Target, phosphonate C-P lyase system protein PhnG from Bacillota (possibly a single domain of it): MRRRERTEILIQGSEDIAKEFAKEIAMKYKVTVIQKPESALVLLKTRETAKKSLFYLGEMLVTECTVQIQDSIGIGIVKGHREELAQSLAIIDAAYQADLGETRLWSHALENEKKNIQKNLQELNRSILRTKVNFETMDVQ

Starting binder, an antibody Fv with heavy chain H: and light chain L:, each numbered sequentially, while target residues carry no prefix: VH: QVKLVESGGGVVQPGRSLRLSCEASGFDLSLYLTHWVRQAPGKGLEWVAVISGVLNLKYYADSVKGRFTISRDNSKNTVFMQMDSLRAEDTAVYYCHREDIGRNGLDDYWGQGTLVTVSS VL: DIQMTQSPSTLSASVGDRVTITCRASQSISDKLAWYQQKAGKAPKLLIYKASSLESGVPSRFSGSGSETDFTLTISSLQPDDVATYYCQQNLDAALTFGQGTKVEIK

Structure prediction before any mutation:
Amino acid sequence: MRRRERTEILIQGSEDIAKEFAKEIAMKYKVTVIQKPESALVLLKTRETAKKSLFYLGEMLVTECTVQIQDSIGIGIVKGHREELAQSLAIIDAAYQADLGETRLWSHALENEKKNIQKNLQELNRSILRTKVNFETMDVQ
Amino acid sequence: QVKLVESGGGVVQPGRSLRLSCEASGFDLSLYLTHWVRQAPGKGLEWVAVISGVLNLKYYADSVKGRFTISRDNSKNTVFMQMDSLRAEDTAVYYCHREDIGRNGLDDYWGQGTLVTVSS
Amino acid sequence: DIQMTQSPSTLSASVGDRVTITCRASQSISDKLAWYQQKAGKAPKLLIYKASSLESGVPSRFSGSGSETDFTLTISSLQPDDVATYYCQQNLDAALTFGQGTKVEIK
């Protein structure tokens, strides 16, 4: 499982999974905080398709955290003010970078969470489609 | 001293059940991955199941999935394997194996093994 | 499942001979390979981890090499105490898999 996909699952899924993974690591390994969970603003930019020019859409609040486990650096970045999740993501990232054996079993749990995320999106899409059909069949007259 | 002691092996008929135990001393089982690995007479090593420490995550070999259940009792510092619907091909010495996954898997420990014989 | 194919299945050599055992993985496993020694009636004993790192207390005549899919265990000078069955094992996945084993005998 690639780093990007893993991180997306942990952010989109149950927050408890990230917390439990980070707790497991913190109980067994020395986790050194390099950068405490801190708020930051990220500039949102987009490229206009026709002219390929950048224009500024706004700013997004993120929380970032950096930790070290053994010789490996882990980085957690998440939208919003989410200090515990940012730290959990950083610890998890550092655990994967350090190739800690706990991560080998986490992949099975993450695959299950990926399925739960997909199931929840399917339920949401079904709800949206029902609403769209109702609008389209309504008599506006 | 780190020590793993398996017990609960014996002779049983096909379709019966057995419960294996792996009692740990010198360390806390809840902090490590614990595996069951089996070896049929005259054959090679075959991985069977694993239970993770803190999170209690479990995974099984396809050959035993649905029939075997790994579990842990932290108060007894013991990992169990409940083996249901036993078959002749389950006949093996069963080893408890602690994998220390910290710094490069350095502290590899095995129990002495317990023999399970499934025959009519 | 990651399959491990080990060869030869049986090897006879004289004391002092250089012995080579090979192991091939069905997919890349980076350096996530261990070598075990098992003597009759005993539990396996770890010799090599991370493909080439020697476990504490293992004689220096044992060495490991390789990466990705092709791995080798070498005994530089076979001793009587080395009569055993040797297994490679991948540990990239938590579902460990072992090679079929190589039985080493003295002529």
């Amino acid at each position: 499982m690639r780093r990007r996909e893993r991180t997306e699952i942990l952010i989109q899924g149950s927050e408890d999974i990230a917390k439990e993974f980070a707790k497991e690591i913190a109980m067994k390994y020395k986790v050194t905080v390099i950068q405490k969970p801190e708020s930051a603003l990220v500039l949102l930019k987009t490229r206009e398709t026709a002219k390929k020019s950048l224009f500024y859409l706004g700013e997004m609040l993120v929380t970032e955290c950096t930790v070290q486990i053994q010789d490996s650096i882990g980085i957690g970045i998440v939208k919003g003010h989410r200090e515990e999740l940012a730290q959990s993501l950083a610890i998890i990232d550092a655990a994967y970078q350090a190739d800690l054996g706990e991560t080998r079993l986490w992949s099975h749990a993450l695959e299950n969470e990926k399925k739960n995320i997909q199931k929840n999106l399917q339920e949401l899409n079904r709800s949206i489609l029902r609403t769209k059909v109702n609008f389209e069949t309504m008599d506006v007259q | 001293q780190v020590k793993l002691v398996e017990s609960g092996g014996g002779v049983v008929q096909p379709g019966r059940s057995l419960r294996l135990s792996c009692e740990a001393s010198g360390f806390d089982l809840s902090l490590y991955l614990t595996h069951w690995v089996r070896q049929a007479p005259g054959k090679g090593l075959e991985w069977v199941a694993v239970i993770s420490g803190v999170l209690n995550l479990k995974y099984y070999a396809d050959s035993v999935k649905g029939r075997f259940t790994i579990s842990r009792d932290n108060s007894k510092n013991t990992v169990f394997m409940q083996m249901d619907s036993l078959r002749a091909e389950d006949t093996a010495v069963y080893y408890c194996h602690r994998e220390d996954i910290g710094r490069n898997g350095l502290d590899d420990y095995w129990g002495q093994g317990t023999l399970v014989t499934v025959s009519s | 499942d990651i399959q491990m194919t080990q060869s030869p299945s049986t090897l006879s050599a004289s004391v002092g001979d250089r012995v080579t055992i090979t192991c091939r993985a069905s997919q890349s496993i980076s350096d996530k390979l261990a070598w075990y020694q098992q003597k009759a009636g005993k539990a396996p004993k770890l010799l090599i981890y991370k493909a080439s790192s020697l476990e504490s207390g293992v004689p220096s005549r044992f060495s490991g090499s390789g990466s990705e899919t092709d791995f080798t265990l070498t005994i530089s000078s076979l001793q009587p105490d080395d009569v055993a069955t040797y297994y490679c094992q991948q540990n990239l996945d938590a579902a460990l898999t072992f090679g079929q084993g190589t039985k080493v005998e003295i002529k």

Structures and binding outcomes alike are computed from modelled complexes of target and binder; none is measured.

## Trial 1: H:Y32→R, H:L33→R, H:G53→R, H:L55→D

With H:Y32→R, H:L33→R, H:G53→R and H:L55→D together, binding is predicted to come out far weaker than for the reference, the best design so far, which here is the starting binder. The reference stays as it is. In it, H:L55 in CDR-H2 packs against the target's E20, F21 and E24. Nearby, H:G53 lightly touches E24, H:Y32 (CDR-H1) grazes K28, and H:L33 (CDR-H1) sits near G101, R104 and L105. The edited complex has no dependable modelled pose, so its new contacts cannot be read. One likely problem is the aspartate at 55, which brings a negative charge to a spot beside two glutamates. Four edits arrive together, so the blame cannot be divided.

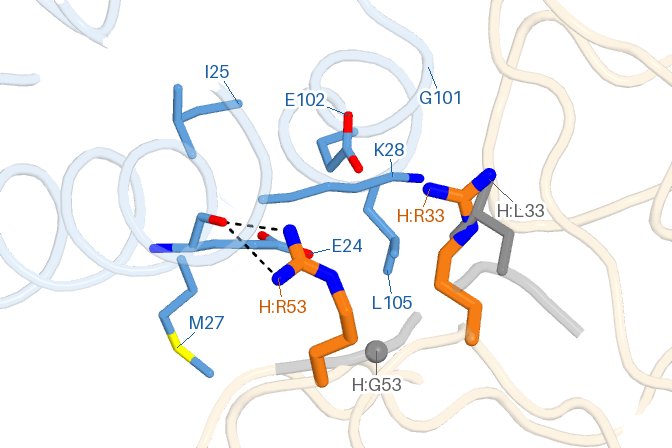
H:G53→R and H:L33→R with the target's E24, I25, M27, K28, G101, E102 and L105; old side chains are gray, new ones orange and target residues blue. Here and below, any dashes link polar atoms that lie close in one sampled model; the text goes by what most predictions agree on, which may be fewer bonds.

## Trial 2: H:G53→P

H:G53→P, applied to this binder, is predicted to yield a looser binder of the target, so the reference is unchanged. H:G53 lies in CDR-H2, and its only noted contact is a light one with the target's E24. With proline the model no longer settles on a trustworthy arrangement. Little contact is at stake, so the trouble probably lies in the loop itself: proline is bulkier and stiffer than glycine.

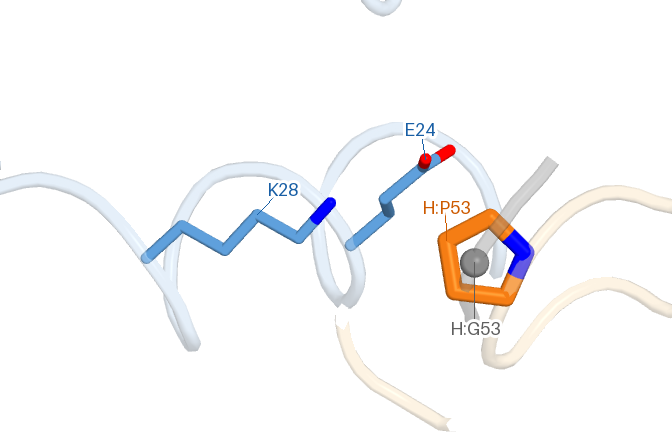
H:G53→P, drawn with the target's E24 and K28.

## Trial 3: L:L92→Y

Given L:L92→Y, the model would expect binding that is improved, and the tyrosine is carried forward into the reference. Position 92 is in CDR-L3, at the edge of the interface. Leucine makes only slight contact with the target's R104, and so does tyrosine. The listed contacts therefore don't explain the gain.

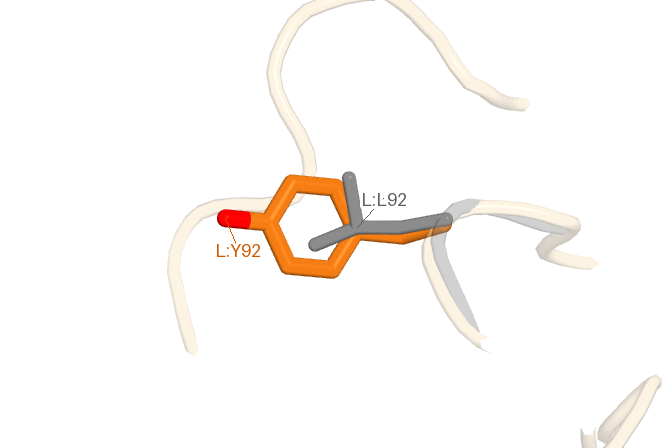
L:L92→Y, with no target residue close enough to be drawn.

## Trial 4: H:Y32→E, H:L33→K, H:L55→Y, L:A94→E

What is modelled in this case is H:Y32→E, H:L33→K, H:L55→Y and L:A94→E, and the set appears to impair predicted binding severely. The reference stands. Before the edits, H:Y32 packs on the target's K28, H:L33 on G101 and L105, H:L55 on E20, F21 and E24, and L:A94 (CDR-L3) on L105. Afterwards the modelled pose is too uncertain to interpret. A plausible contributor is that lysine at H:33 and glutamate at L:94 both put charge where a nonpolar side chain had met the nonpolar L105. The trial cannot separate the four effects.

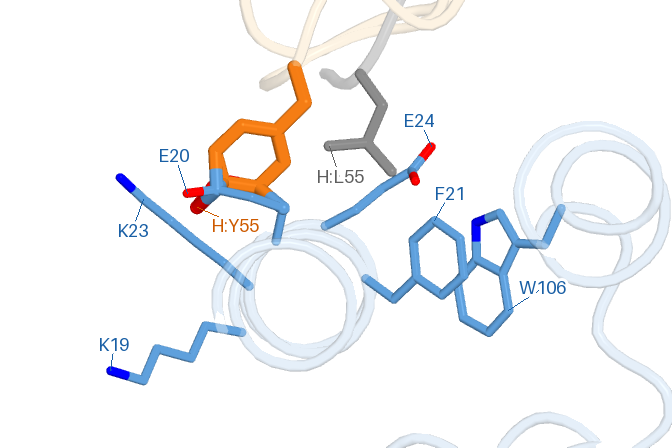
H:L55→Y, with the target's K19, E20, F21, K23, E24 and W106.

## Trial 5: H:L57→G

The binder is changed by H:L57→G. What follows for predicted binding is a large impairment, and the reference keeps its leucine. H:L57, in CDR-H2, packs on the target's L105. Glycine has no side chain to offer there, and the model loses its reliable pose. This is a single edit, so the predicted loss belongs to this position: the nonpolar bulk at 57 seems to matter.

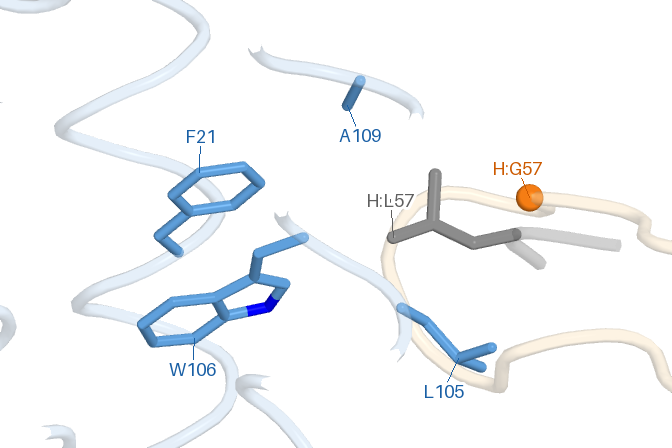
H:L57→G, with the target's F21, L105, W106 and A109.

## Trial 6: H:L57→Y

According to the structural model, H:L57→Y increases predicted binding to the target, and the tyrosine joins the reference. Where leucine packs on L105, tyrosine packs on F21, W106 and A109. A large aromatic side chain probably suits this patch, which includes two aromatic target residues. Next to the previous trial, this makes a clean contrast: the same position is harmed by removing the side chain and helped by enlarging it.

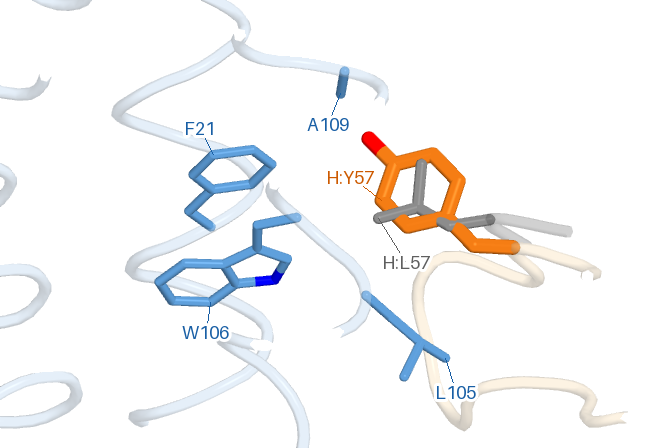
H:L57→Y, with the target's F21, L105, W106 and A109.

## Trial 7: H:L55→Q, L:N91→D, L:Y92→K, L:A94→T

With H:L55→Q, L:N91→D, L:Y92→K and L:A94→T, binding is predicted to come out far weaker than for the reference, which is kept. In the reference, H:L55 packs on the target's E20, F21 and E24, and its backbone hydrogen-bonds to E24. In CDR-L3, the backbone of L:N91 hydrogen-bonds to R104, L:Y92 lightly touches R104, and L:A94 packs on L105. None of these can be followed into the variant, whose pose is unreliable. Glutamine's polar end is probably a poorer partner for F21 than leucine, but the other three edits may matter as much.

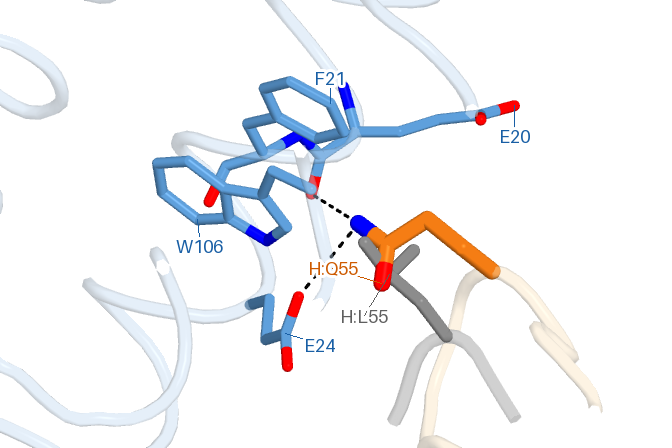
H:L55→Q, with the target's E20, F21, E24 and W106.

## Trial 8: H:N104→H

H:N104→H, applied to this binder, is predicted to yield a binder about equivalent to the reference, so asparagine stays. This CDR-H3 residue lightly touches the target's Q70, and histidine packs on it more fully. Meanwhile, the salt bridge between H:D100 and the target's K28 disappears from the model. The gain and the loss may roughly cancel.

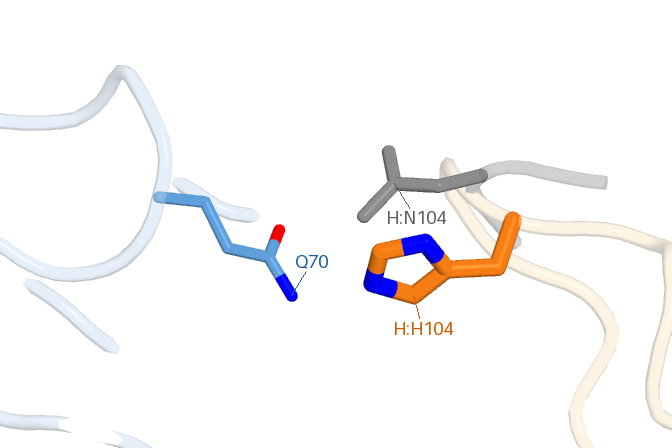
H:N104→H, with the target's Q70.

## Trial 9: L:Y92→E

Given L:Y92→E, the model would expect binding that is diminished, and the tyrosine remains in the reference. Both side chains make only slight contact with the target's R104. Glutamate's negative charge might look attractive beside an arginine, yet no salt bridge appears in the model. The contacts leave the predicted loss unexplained.

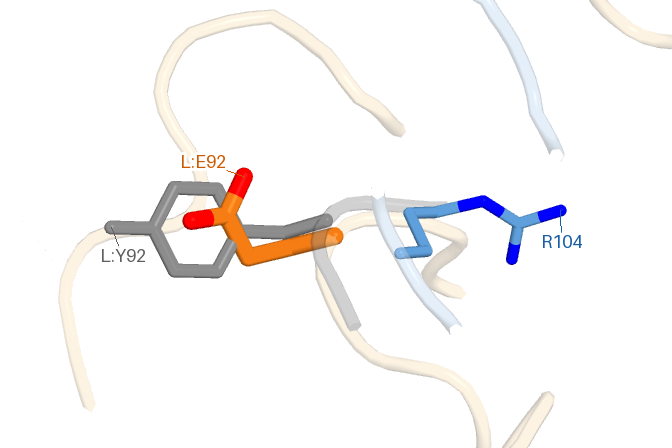
L:Y92→E, with the target's R104.

## Trial 10: H:G53→N, H:Y57→F, H:D100→F, L:A94→P

What is modelled in this case is H:G53→N, H:Y57→F, H:D100→F and L:A94→P, and the combination appears to impair predicted binding greatly. The reference is retained. There, H:G53 lies lightly against the target's E24, H:Y57 packs on F21, W106 and A109, H:D100 forms a salt bridge with K28, and L:A94 packs on L105. The variant has no pose firm enough to compare. Phenylalanine at H:100 cannot form that salt bridge, but Trial 8 loses the same bridge at little predicted cost, so this alone is a doubtful explanation. The cause stays open.

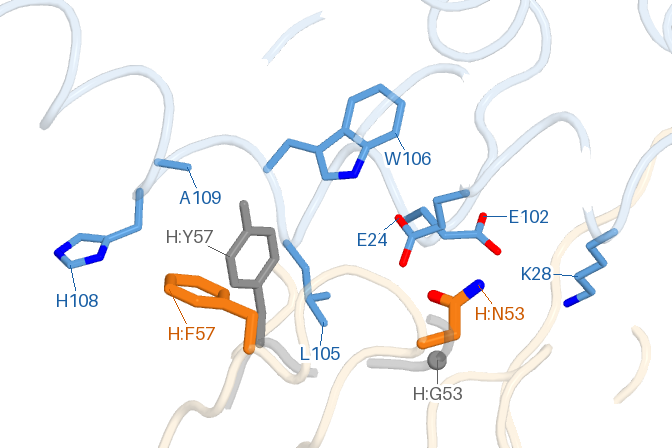
H:Y57→F and H:G53→N, with the variant laid onto the earlier design's pose and the target's E24, K28, E102, L105, W106, H108 and A109 drawn.

## Trial 11: H:G102→T

The binder is changed by H:G102→T. What follows for predicted binding is a large impairment, so glycine stays in the reference. H:G102, in CDR-H3, runs lightly along the target's Q70, A98, D99 and L100; threonine touches D99, L100 and G101 just as lightly. The clearer changes are elsewhere: the backbone hydrogen bond from H:L55 to E24 and the salt bridge from H:D100 to K28 are both lost. In this sequence, the added bulk of threonine may disturb how the binder sits.

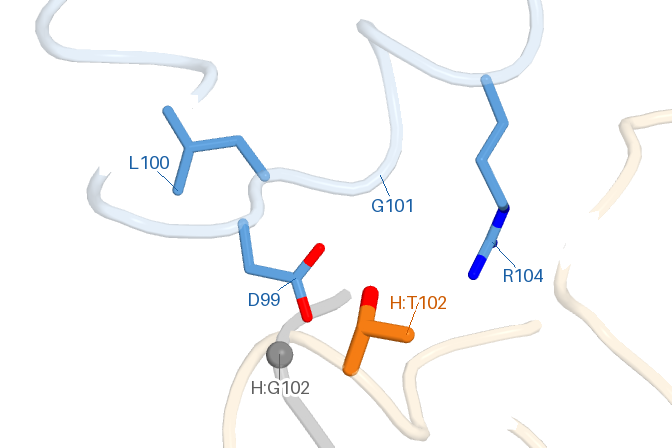
H:G102→T, with the old binder laid onto the new pose and the target's D99, L100, G101 and R104 drawn.

## Trial 12: L:N91→D

According to the structural model, L:N91→D strongly decreases predicted binding to the target, and the reference keeps asparagine. The hydrogen bond from this residue's backbone to the target's R104 survives, so its loss is not the reason. Other contacts do go: H:Y32 on K28, the backbone bond from H:L55 to E24, and L:K32 on D99. The new negative charge evidently brings no predicted benefit near R104, and why it costs so much is unclear.

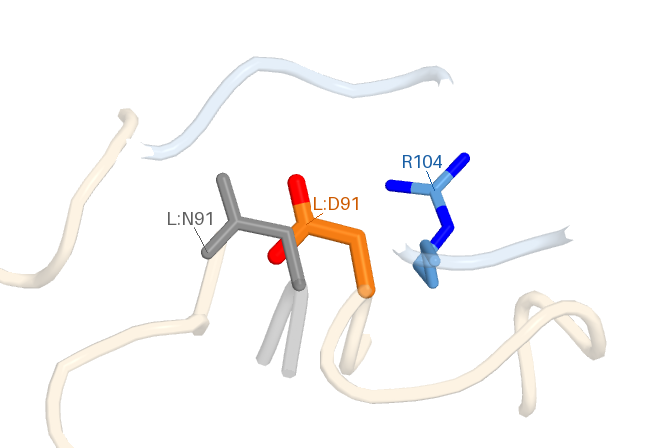
L:N91→D, with the target's R104.

## Trial 13: H:G102→S

With H:G102→S, binding is predicted to come out weaker than for the reference, which again keeps glycine. Serine lightly touches the target's Y29 and leaves behind glycine's slight contacts with Q70, A98, D99 and L100. Packing by H:Y32 on K28, and by H:V50 and H:S52 on L105, is also lost. As with threonine, even a small side chain here may unsettle the fit.

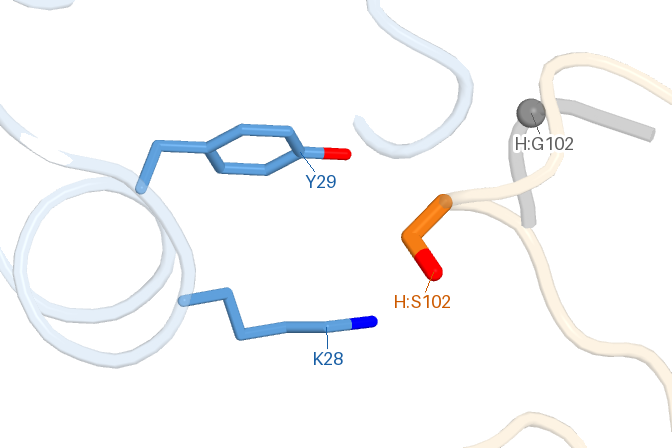
H:G102→S, with the old binder laid onto the new pose and the target's K28 and Y29 drawn.

## Trial 14: H:V54→Q, H:G102→T, H:D108→T, L:N91→Y

H:V54→Q, H:G102→T, H:D108→T and L:N91→Y, applied together to this binder, are predicted to yield a tighter binder of the target, and all four enter the reference. In CDR-H2, H:V54 packs on the target's E24 and M27, while glutamine packs on E24 alone. Threonine at H:102 has no steady target contact, and position H:108 has none before or after. Tyrosine at L:91 keeps the backbone hydrogen bond to R104.

Elsewhere, H:Y57 gains a hydrogen bond to E20 but loses its packing on W106, H:L31 packs on K28, and H:I101 packs on R104. Contacts from H:S52 to L105 and from the H:L55 backbone to E24 are lost. The new contacts may outweigh the old, but no single edit can take the credit. Threonine at H:102, predicted to be harmful alone, is evidently tolerated in this company.

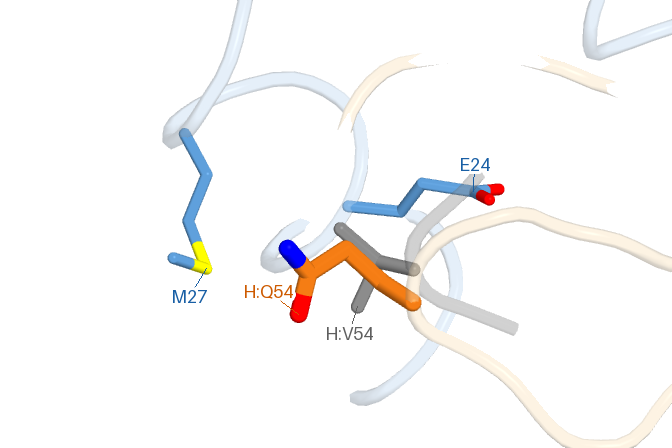
H:V54→Q, with the target's E24 and M27.

## Trial 15: H:I101→P

Given H:I101→P, the model would expect binding that is essentially unaltered, so isoleucine stays in the reference. Both residues, in CDR-H3, pack on the target's G101 and R104. Proline is also nonpolar, which probably helps it stand in for isoleucine.

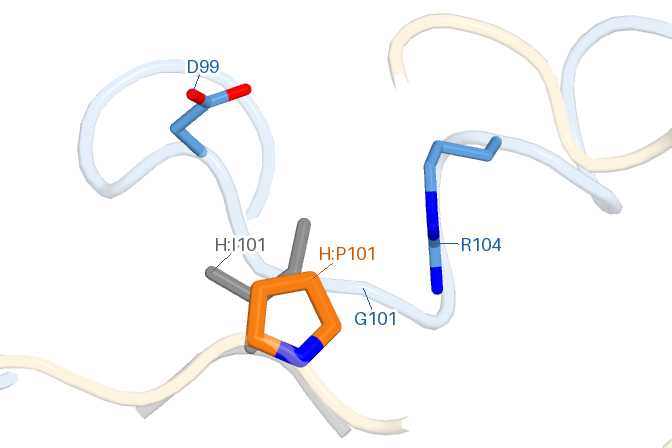
H:I101→P, with the target's D99, G101 and R104.

## The best design

The overall best is the binder from Trial 14, predicted to bind far more strongly than the start. It carries H:V54→Q, H:L57→Y, H:G102→T, H:D108→T, L:N91→Y and L:L92→Y: VH: QVKLVESGGGVVQPGRSLRLSCEASGFDLSLYLTHWVRQAPGKGLEWVAVISGQLNYKYYADSVKGRFTISRDNSKNTVFMQMDSLRAEDTAVYYCHREDITRNGLDTYWGQGTLVTVSS VL: DIQMTQSPSTLSASVGDRVTITCRASQSISDKLAWYQQKAGKAPKLLIYKASSLESGVPSRFSGSGSETDFTLTISSLQPDDVATYYCQQYYDAALTFGQGTKVEIK

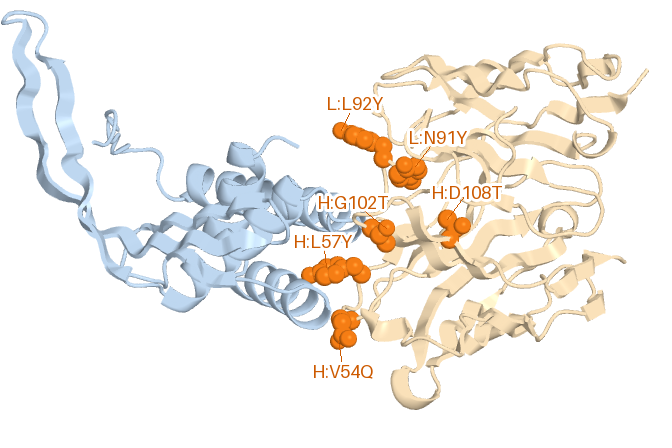
The whole final complex, with the target pale blue, the binder pale orange and the side chains that differ from the start shown as orange spheres.

## What this target wants from a binder

The predictions favor a large aromatic side chain at H:57, set against F21, L105 and A109. This is the best-supported lesson, because glycine and tyrosine are each tried there alone. Phenylalanine appears only in a failing group, so the value of tyrosine's hydroxyl is untested.

Leucine at H:55 covers E20, F21 and E24, and nonpolar residues at H:33, H:50 and L:94 meet L105. Keeping them is the cautious choice: every replacement tried at H:55, H:33 and L:94 falls in a group predicted to be far worse, though none is tested alone.

Charge should be matched to its partner. In the final model, H:E99 pairs with R104, H:D100 with K28, H:R103 with D71 and L:K32 with D99. Yet adding an acid near R104 is no shortcut, since aspartate at L:91 and glutamate at L:92 are each predicted to weaken binding. Tyrosine is favored at L:92 and accepted at L:91 within a group.

The predictions also favor leaving glycine at H:53. At H:102, serine or threonine alone is predicted to hurt, though threonine is accepted alongside other changes, so that position is best judged in context.